# Varying a nanobody against a DUF2384 domain-containing protein

The target is a DUF2384 domain-containing protein from Hyphomicrobiales: MSNEARAKRETADDGKEAGNFPAVLPPDFIVGSDRLDRLRQMGFSNDEIYAIVAPRRTLDRRIQTGRMLSAGESDRVLRLERVHEHAERTLGSRDKAGRWLRKENRALGGAIPIRLLESETGAYMVEEVLTRIDFGMFS

The starting nanobody, numbered sequentially along its chain: EVQLVESGGGLVQPGGSLTLSCAASGFTSRIDTMAWYRQAPGKKRELVAYISFSGLDAYMKSVKGRFTISRDNAKNSVYLQMNSLRAEDTAVYYCAAGVLFLSRDYWGQGTLVTVSS

Backbone model:
């Protein structure tokens, strides 16, 4: 990777090539409800999980029956894990990542990053801001 | 220059085990995600498993419980422990590495795994 590519990498292709790398997971990457406990250990509240992953009644049923999450629920769980790990890398600790995700962010037009994570497009925007911080483009 | 070199492939009987290894070199920053893909003859390449820098892993359904991905961040290496191998696991296995927020993937040249009597 060239030095210029590190700072100015373009995302100009269609970006949705399934099966090449885990930006968009294949439908058969399914996780169990035990991953919800991992999200809580990372600092996500129940309200945040219910807003982003699935409604409370749905997730309670998964836990009670020990069933796997749906493809969409699994995708959202894995997305939250990815974005949180990215924030931890960029900001230096779990606590700093958690605070950053929950504060209004000027680079996002005043949006609160965690509220953008319900969609892959919103998650991409959040990760772009983190990337700019990684390369020293924001303070 | 960036290189990914796979090893550990071979011929194994059904029910047997193999460990694949992939050593990455030439990266100037940490590798955020490492993954294993496979491609069987006449089939498209499919993601088998991936692992993040901190060890968050995931697997395709057909290998979950049989395969384990792990990484050694000090050696920039990723491993795939394959147990209870089946004929349908026969494929060329590819190591991949990348940074999720960049659209560049790095690939090895592959190692053949044959599961046959």

All structures and binding outcomes here are computed predictions rather than measurements.

## 1. What does L to Y at position 102 do in CDR3?

Result: Predicted binding is about the same, so the starting design remains the running best. The binder's L102 rests against target R9, whereas tyrosine only grazes target G19. The contact with R9 appears to be dispensable.

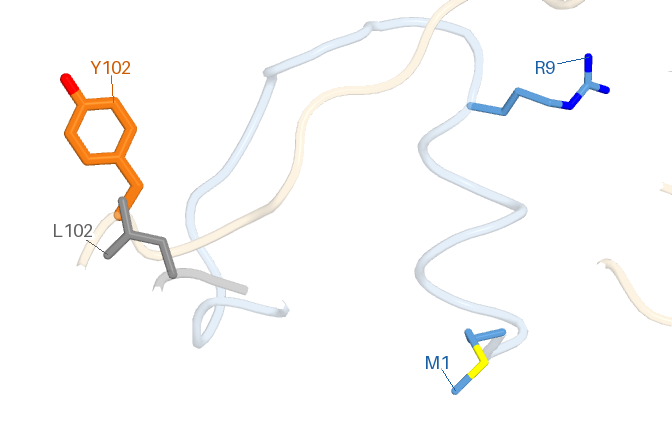
L to Y at position 102, with the old side chain in gray, the new one in orange, and target M1 and R9 in blue. Throughout, dashed lines are the polar contacts of just the one model drawn; the discussion ignores those that don't recur across predictions.

## 2. How does L to K at position 56 fare in CDR2?

Result: This design is predicted to bind much more weakly. The binder's L56 lies against target R38 and E81, and with lysine the complex has no reliable pose. Leucine probably suits the carbon stems of these charged residues, while lysine would bring a positive charge close to R38.

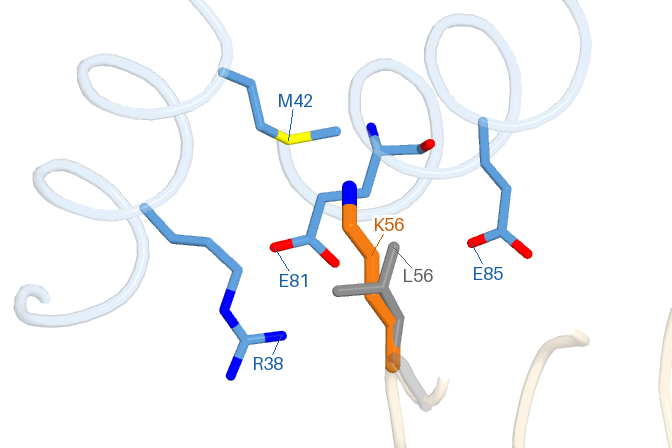
L to K at position 56, overlaid on the earlier pose with target R38, M42, E81 and E85.

## 3. What follows from F to A at position 101 in CDR3?

Result: Predicted binding is much tighter, and this design becomes the running best. The binder's phenylalanine only skims target R89, D134 and F135, and alanine still skims R89 and F135. The pose shifts, bringing binder L47 against target P22. Removing a bulky ring that makes little contact may let the nanobody settle better.

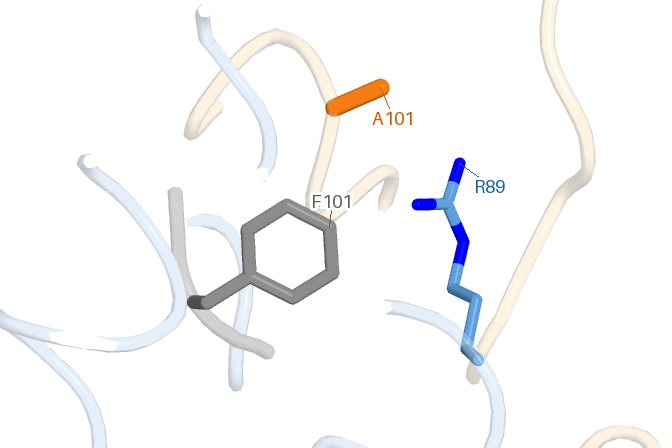
F to A at position 101 near target R89, with the old binder overlaid on the new pose.

## 4. What happens with D to R at position 105 in CDR3?

Result: The substitution is predicted to be severely damaging. The binder's D105 sits against G19 and F21 in a target loop, but the arginine design cannot be placed with confidence. Its longer side chain, its reversed charge or both could be responsible.

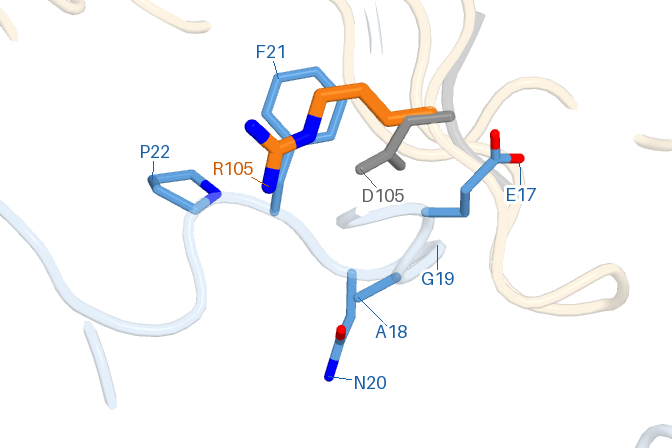
D to R at position 105, overlaid on the earlier pose beside target E17 through P22.

## 5. Does L to I at position 100 matter in CDR3?

Result: Yes, the design is predicted to bind more weakly. The binder's L100 touches target N20, H86 and R89. Isoleucine keeps H86 and R89 but loses N20, and binder L47 parts from target P22. The two side chains are equal in size and both hydrophobic, so isoleucine's branch nearer the backbone is the likely problem.

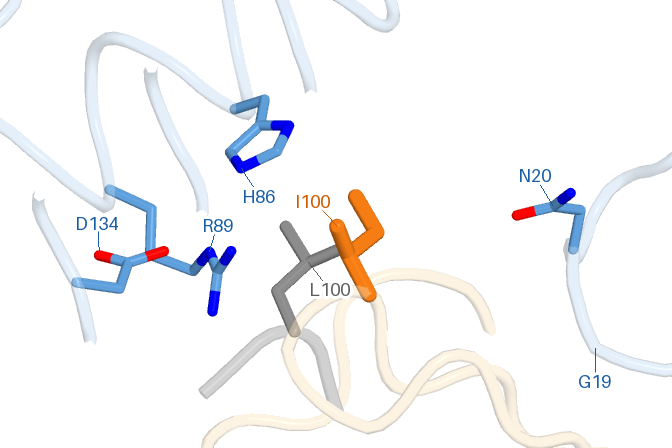
L to I at position 100, among target G19, N20, H86, R89 and D134.

## 6. What is the effect of G to I at position 98 in CDR3?

Result: The substitution is predicted to be advantageous and joins A101 in the running best. The binder's glycine hardly reaches target G19 and F21, whereas isoleucine presses against F21, a natural partner for a hydrophobic side chain.

The pose also shifts. Binder L47 and Y50 meet F21, and binder R30 forms a salt bridge with target E85. Meanwhile, binder A35, Y50 and K64 lose contact with target F21, P22 and M68, respectively. Better packing around F21 plausibly outweighs those losses.

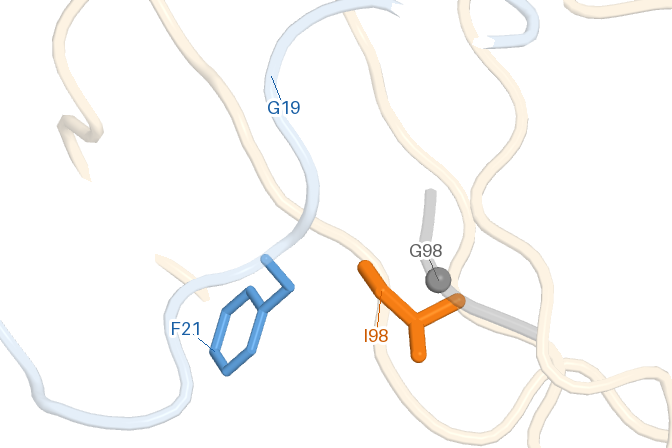
G to I at position 98, beside target G19 and F21.

## 7. How does R to S at position 30 play out in CDR1?

Result: This design is predicted to bind more tightly, so S30 is carried forward too. The binder's arginine forms a salt bridge with target E85 but also lies against the positively charged target R89. Serine instead makes a hydrogen bond to R89. In the shifted pose, binder F53 meets R89 and binder K61 gains a backbone hydrogen bond to target D28. Relieving charge repulsion may be worth more than the lost salt bridge.

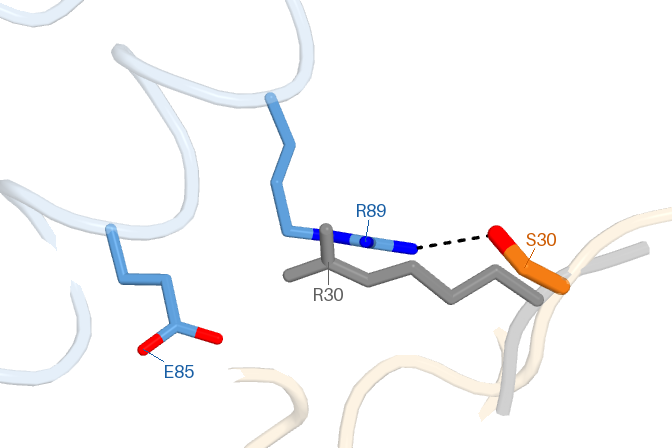
R to S at position 30, with target E85 and R89.

## 8. What does D to G at position 32 do in CDR1?

Result: Much weaker binding is predicted. The binder's D32 forms a salt bridge with target R89, which glycine scarcely touches. As the pose moves, binder S30 and S52 lose their hydrogen bonds to target R89 and E85, respectively, and binder L47 leaves target F21. The salt bridge seems to help hold the surrounding interface in place.

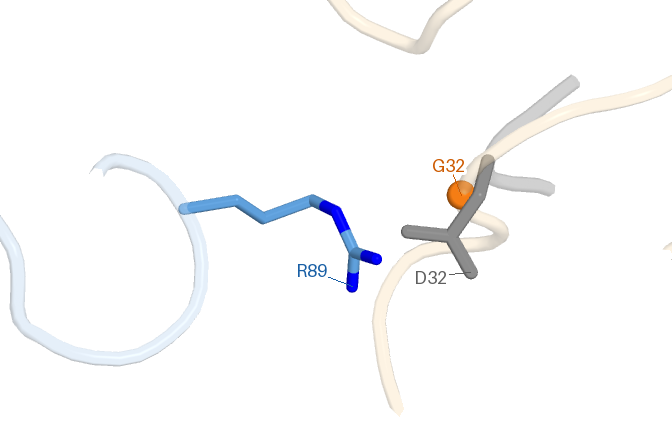
D to G at position 32, next to target R89.

## 9. What about D to N at position 32?

Result: This substitution is also predicted to be highly damaging, and no dependable pose emerges. Asparagine is close to the binder's aspartate in size and can form hydrogen bonds, but it is neutral. That points to negative charge as the feature target R89 needs here.

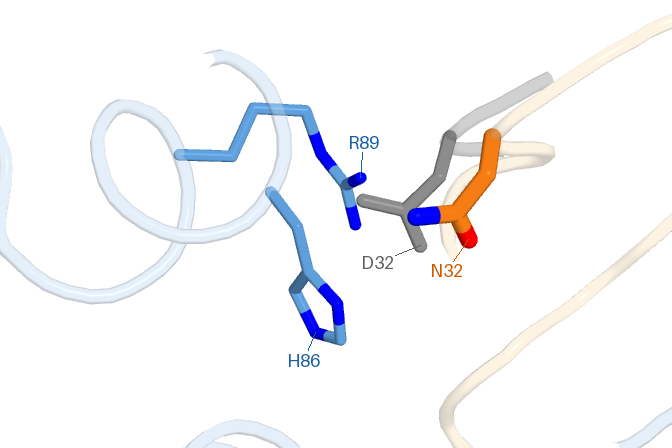
D to N at position 32, with target H86 and R89.

## 10. How does A to M at position 58 fare in CDR2?

Result: The design is predicted to bind far more weakly. The binder's A58 tucks against target F29 and L78, while methionine leaves the nanobody's placement uncertain. Although methionine is hydrophobic like those neighbours, there is probably too little room for it.

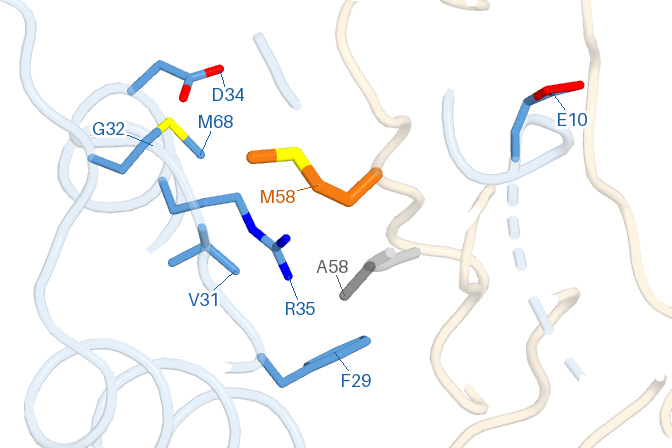
A to M at position 58, with target residues including F29, V31, R35 and M68.

## 11. Does D to E at position 105 matter in CDR3?

Result: The substitution is predicted to be tolerated, with no gain, so the running best keeps D105. That aspartate now touches target G19 and N20 and makes hydrogen bonds to the backbone of N20 and F21. The longer glutamate only brushes target T11 and F21, and the pose shifts, separating binder L47 from target P22. The contacts do not explain why these losses cost so little.

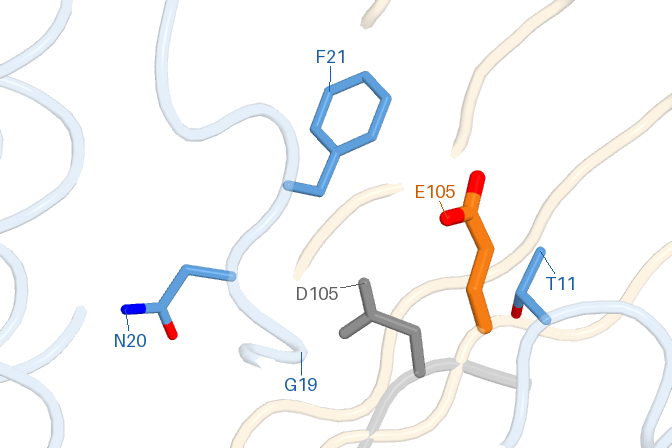
D to E at position 105, with target T11, G19, N20 and F21.

## 12. What happens with Y to E at position 50 in CDR2?

Result: Predicted binding weakens sharply. The binder's Y50 nestles among target F21, L25, F29 and R82, and makes a hydrogen bond to R82. The glutamate design yields no trustworthy pose. Glutamate could in principle pair with R82, but losing the ring and placing a charge among hydrophobic residues probably costs far more.

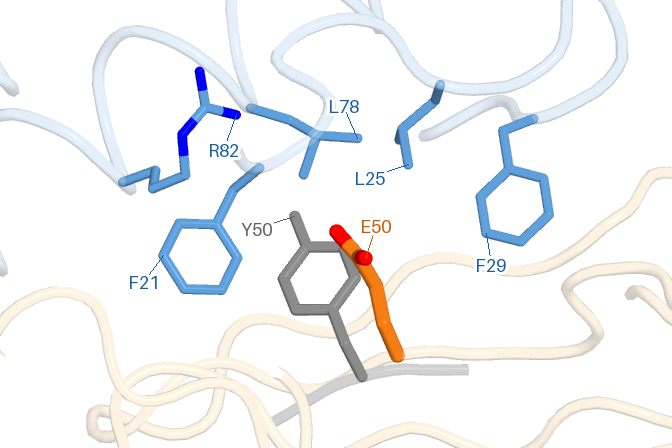
Y to E at position 50, with target F21, L25, F29, L78 and R82.

## 13. What follows from F to Q at position 53 in CDR2?

Result: The nanobody is predicted to bind more weakly. Its F53 leans on target R89 and makes a backbone hydrogen bond to target E85, while glutamine has only glancing contact with either. In the altered pose, binder D32 gains packing against R89, but binder S30 loses its hydrogen bond there. A flat ring may support the arginine better than a flexible polar chain does.

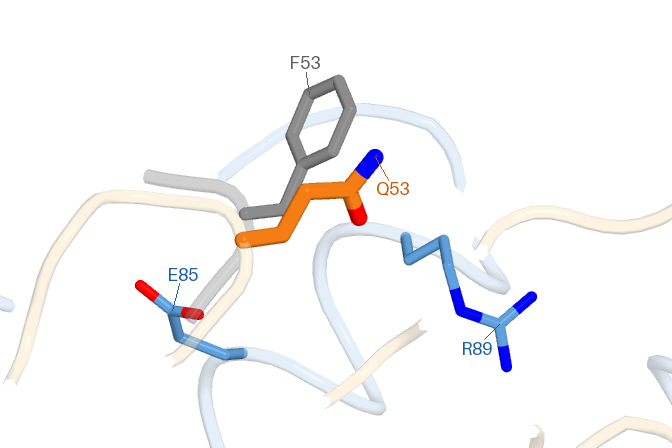
F to Q at position 53, beside target E85 and R89.

## 14. What about F to Y at position 53?

Result: Predicted binding is essentially unchanged, and the running best retains F53. Tyrosine preserves both the backbone hydrogen bond to target E85 and the packing against target R89. Together with the glutamine design, this suggests that the aromatic ring matters and the extra hydroxyl adds little.

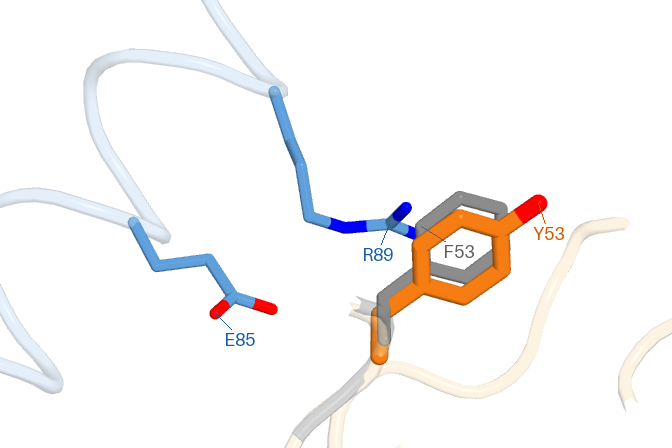
F to Y at position 53, beside target E85 and R89.

## 15. What is the effect of Y to K at position 59 in CDR2?

Result: Lysine is predicted to be tolerated, leaving the running best as it is. Both binder side chains make only marginal contact with target D28 and F29, which may be why such different chemistry is accepted. The pose moves and binder K61 loses a backbone hydrogen bond to D28, at no evident cost.

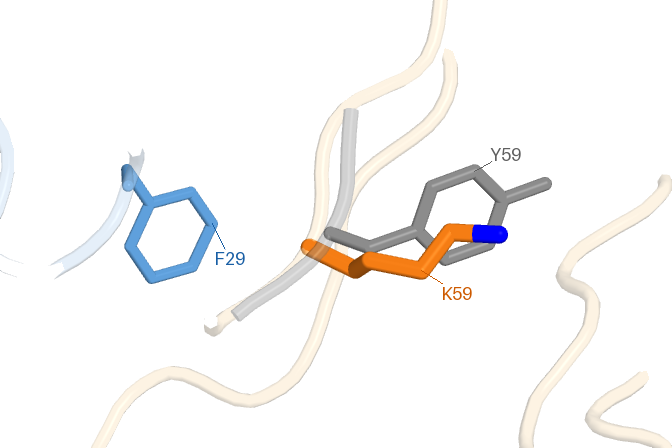
Y to K at position 59, near target F29.

## 16. How does D to I at position 105 play out in CDR3?

Result: The design is predicted to bind about as well as the running best and is not carried forward. Isoleucine stays against target G19 but gives up aspartate's hydrogen bonds to the target backbone at N20 and F21. With the shift in pose, binder L47 leaves target P22 and binder K61 loses a backbone hydrogen bond to target D28. Negative charge appears optional here, so arginine's earlier penalty more likely reflects its length or positive charge.

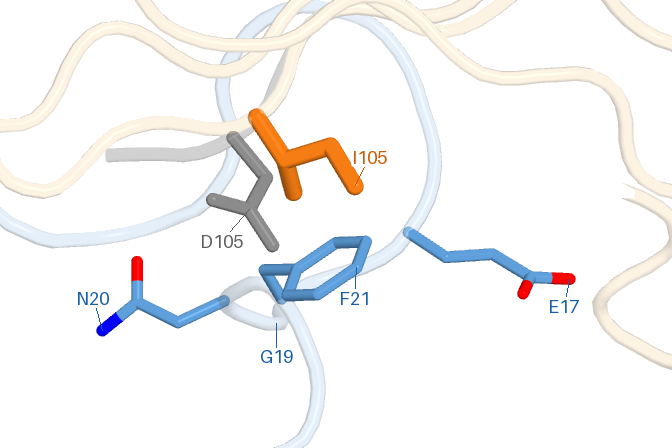
D to I at position 105, with target E17, G19, N20 and F21.

## 17. Does Y to F at position 50 matter in CDR2?

Result: Yes, it is predicted to be damaging. Phenylalanine keeps the contacts with target F21, L25 and F29 and adds L78, but loses both the packing and the hydrogen bond with target R82. Binder A58 also parts from F29. Since the penalty is smaller than with glutamate, the ring and the hydroxyl probably both contribute.

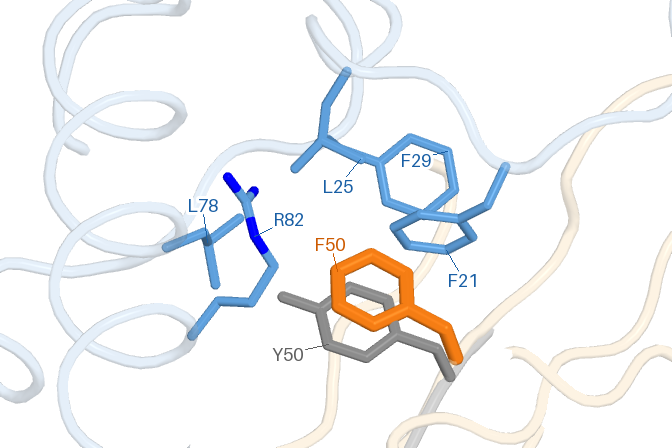
Y to F at position 50, among target F21, L25, F29, L78 and R82.

## 18. What does D to K at position 32 do in CDR1?

Result: This design is predicted to bind much more weakly. The salt bridge to target R89 disappears, and in the shifted pose the binder's lysine lies against target Y124, making a backbone hydrogen bond to it. Binder K61 and K64 lose hydrogen bonds to target D28 and I30, respectively, and binder L100 leaves target H86. Like glycine and asparagine, lysine lacks the negative charge, and R89 may also repel it.

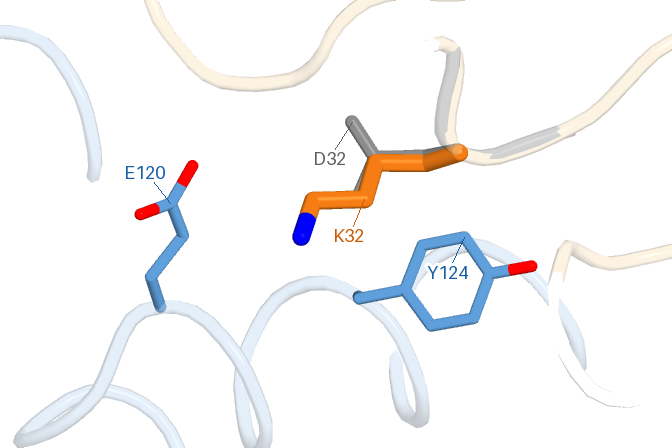
D to K at position 32 near target E120 and Y124, with the old binder overlaid on the new pose.

## The best design overall

The best design is design 7: EVQLVESGGGLVQPGGSLTLSCAASGFTSSIDTMAWYRQAPGKKRELVAYISFSGLDAYMKSVKGRFTISRDNAKNSVYLQMNSLRAEDTAVYYCAAIVLALSRDYWGQGTLVTVSS

It combines F to A at position 101, G to I at position 98 and R to S at position 30. It is predicted to bind much more tightly than the starting nanobody, and its interface is modelled with confidence.

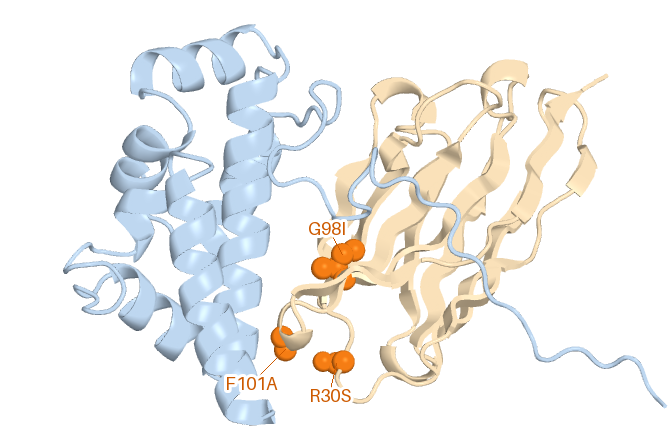
The final complex, with the target in pale blue, the binder in pale orange and the side chains that differ from the start as orange spheres.

## What this target wants from a binder

Around the target's helical residues E85 and R89, the predictions favor complementary charge and hydrogen bonding. R89 is met by the binder's negatively charged D32, small polar S30 and an aromatic ring, F or Y, at position 53. Binder S52 and S54 make hydrogen bonds to E85, though neither is varied here. Nearby, leucine is strongly preferred to lysine at binder position 56.

On the target's hydrophobic patch of F21, L25, F29 and L78, the predictions favor closely fitting side chains. The binder does best with isoleucine at 98, a small alanine at 58 and tyrosine at 50, whose hydroxyl reaches target R82. Elsewhere in CDR3, leucine is preferred to isoleucine at 100, against target H86, and alanine to phenylalanine at 101, which in the final complex rests on target D134 and F138.

Binder positions 59, 102 and 105 allow some freedom. The predictions argue against positive charge at binder positions 30, 32, 56 and 105, a neutral residue at 32, bulk at 58 or 101, and losing the ring at 50 or 53.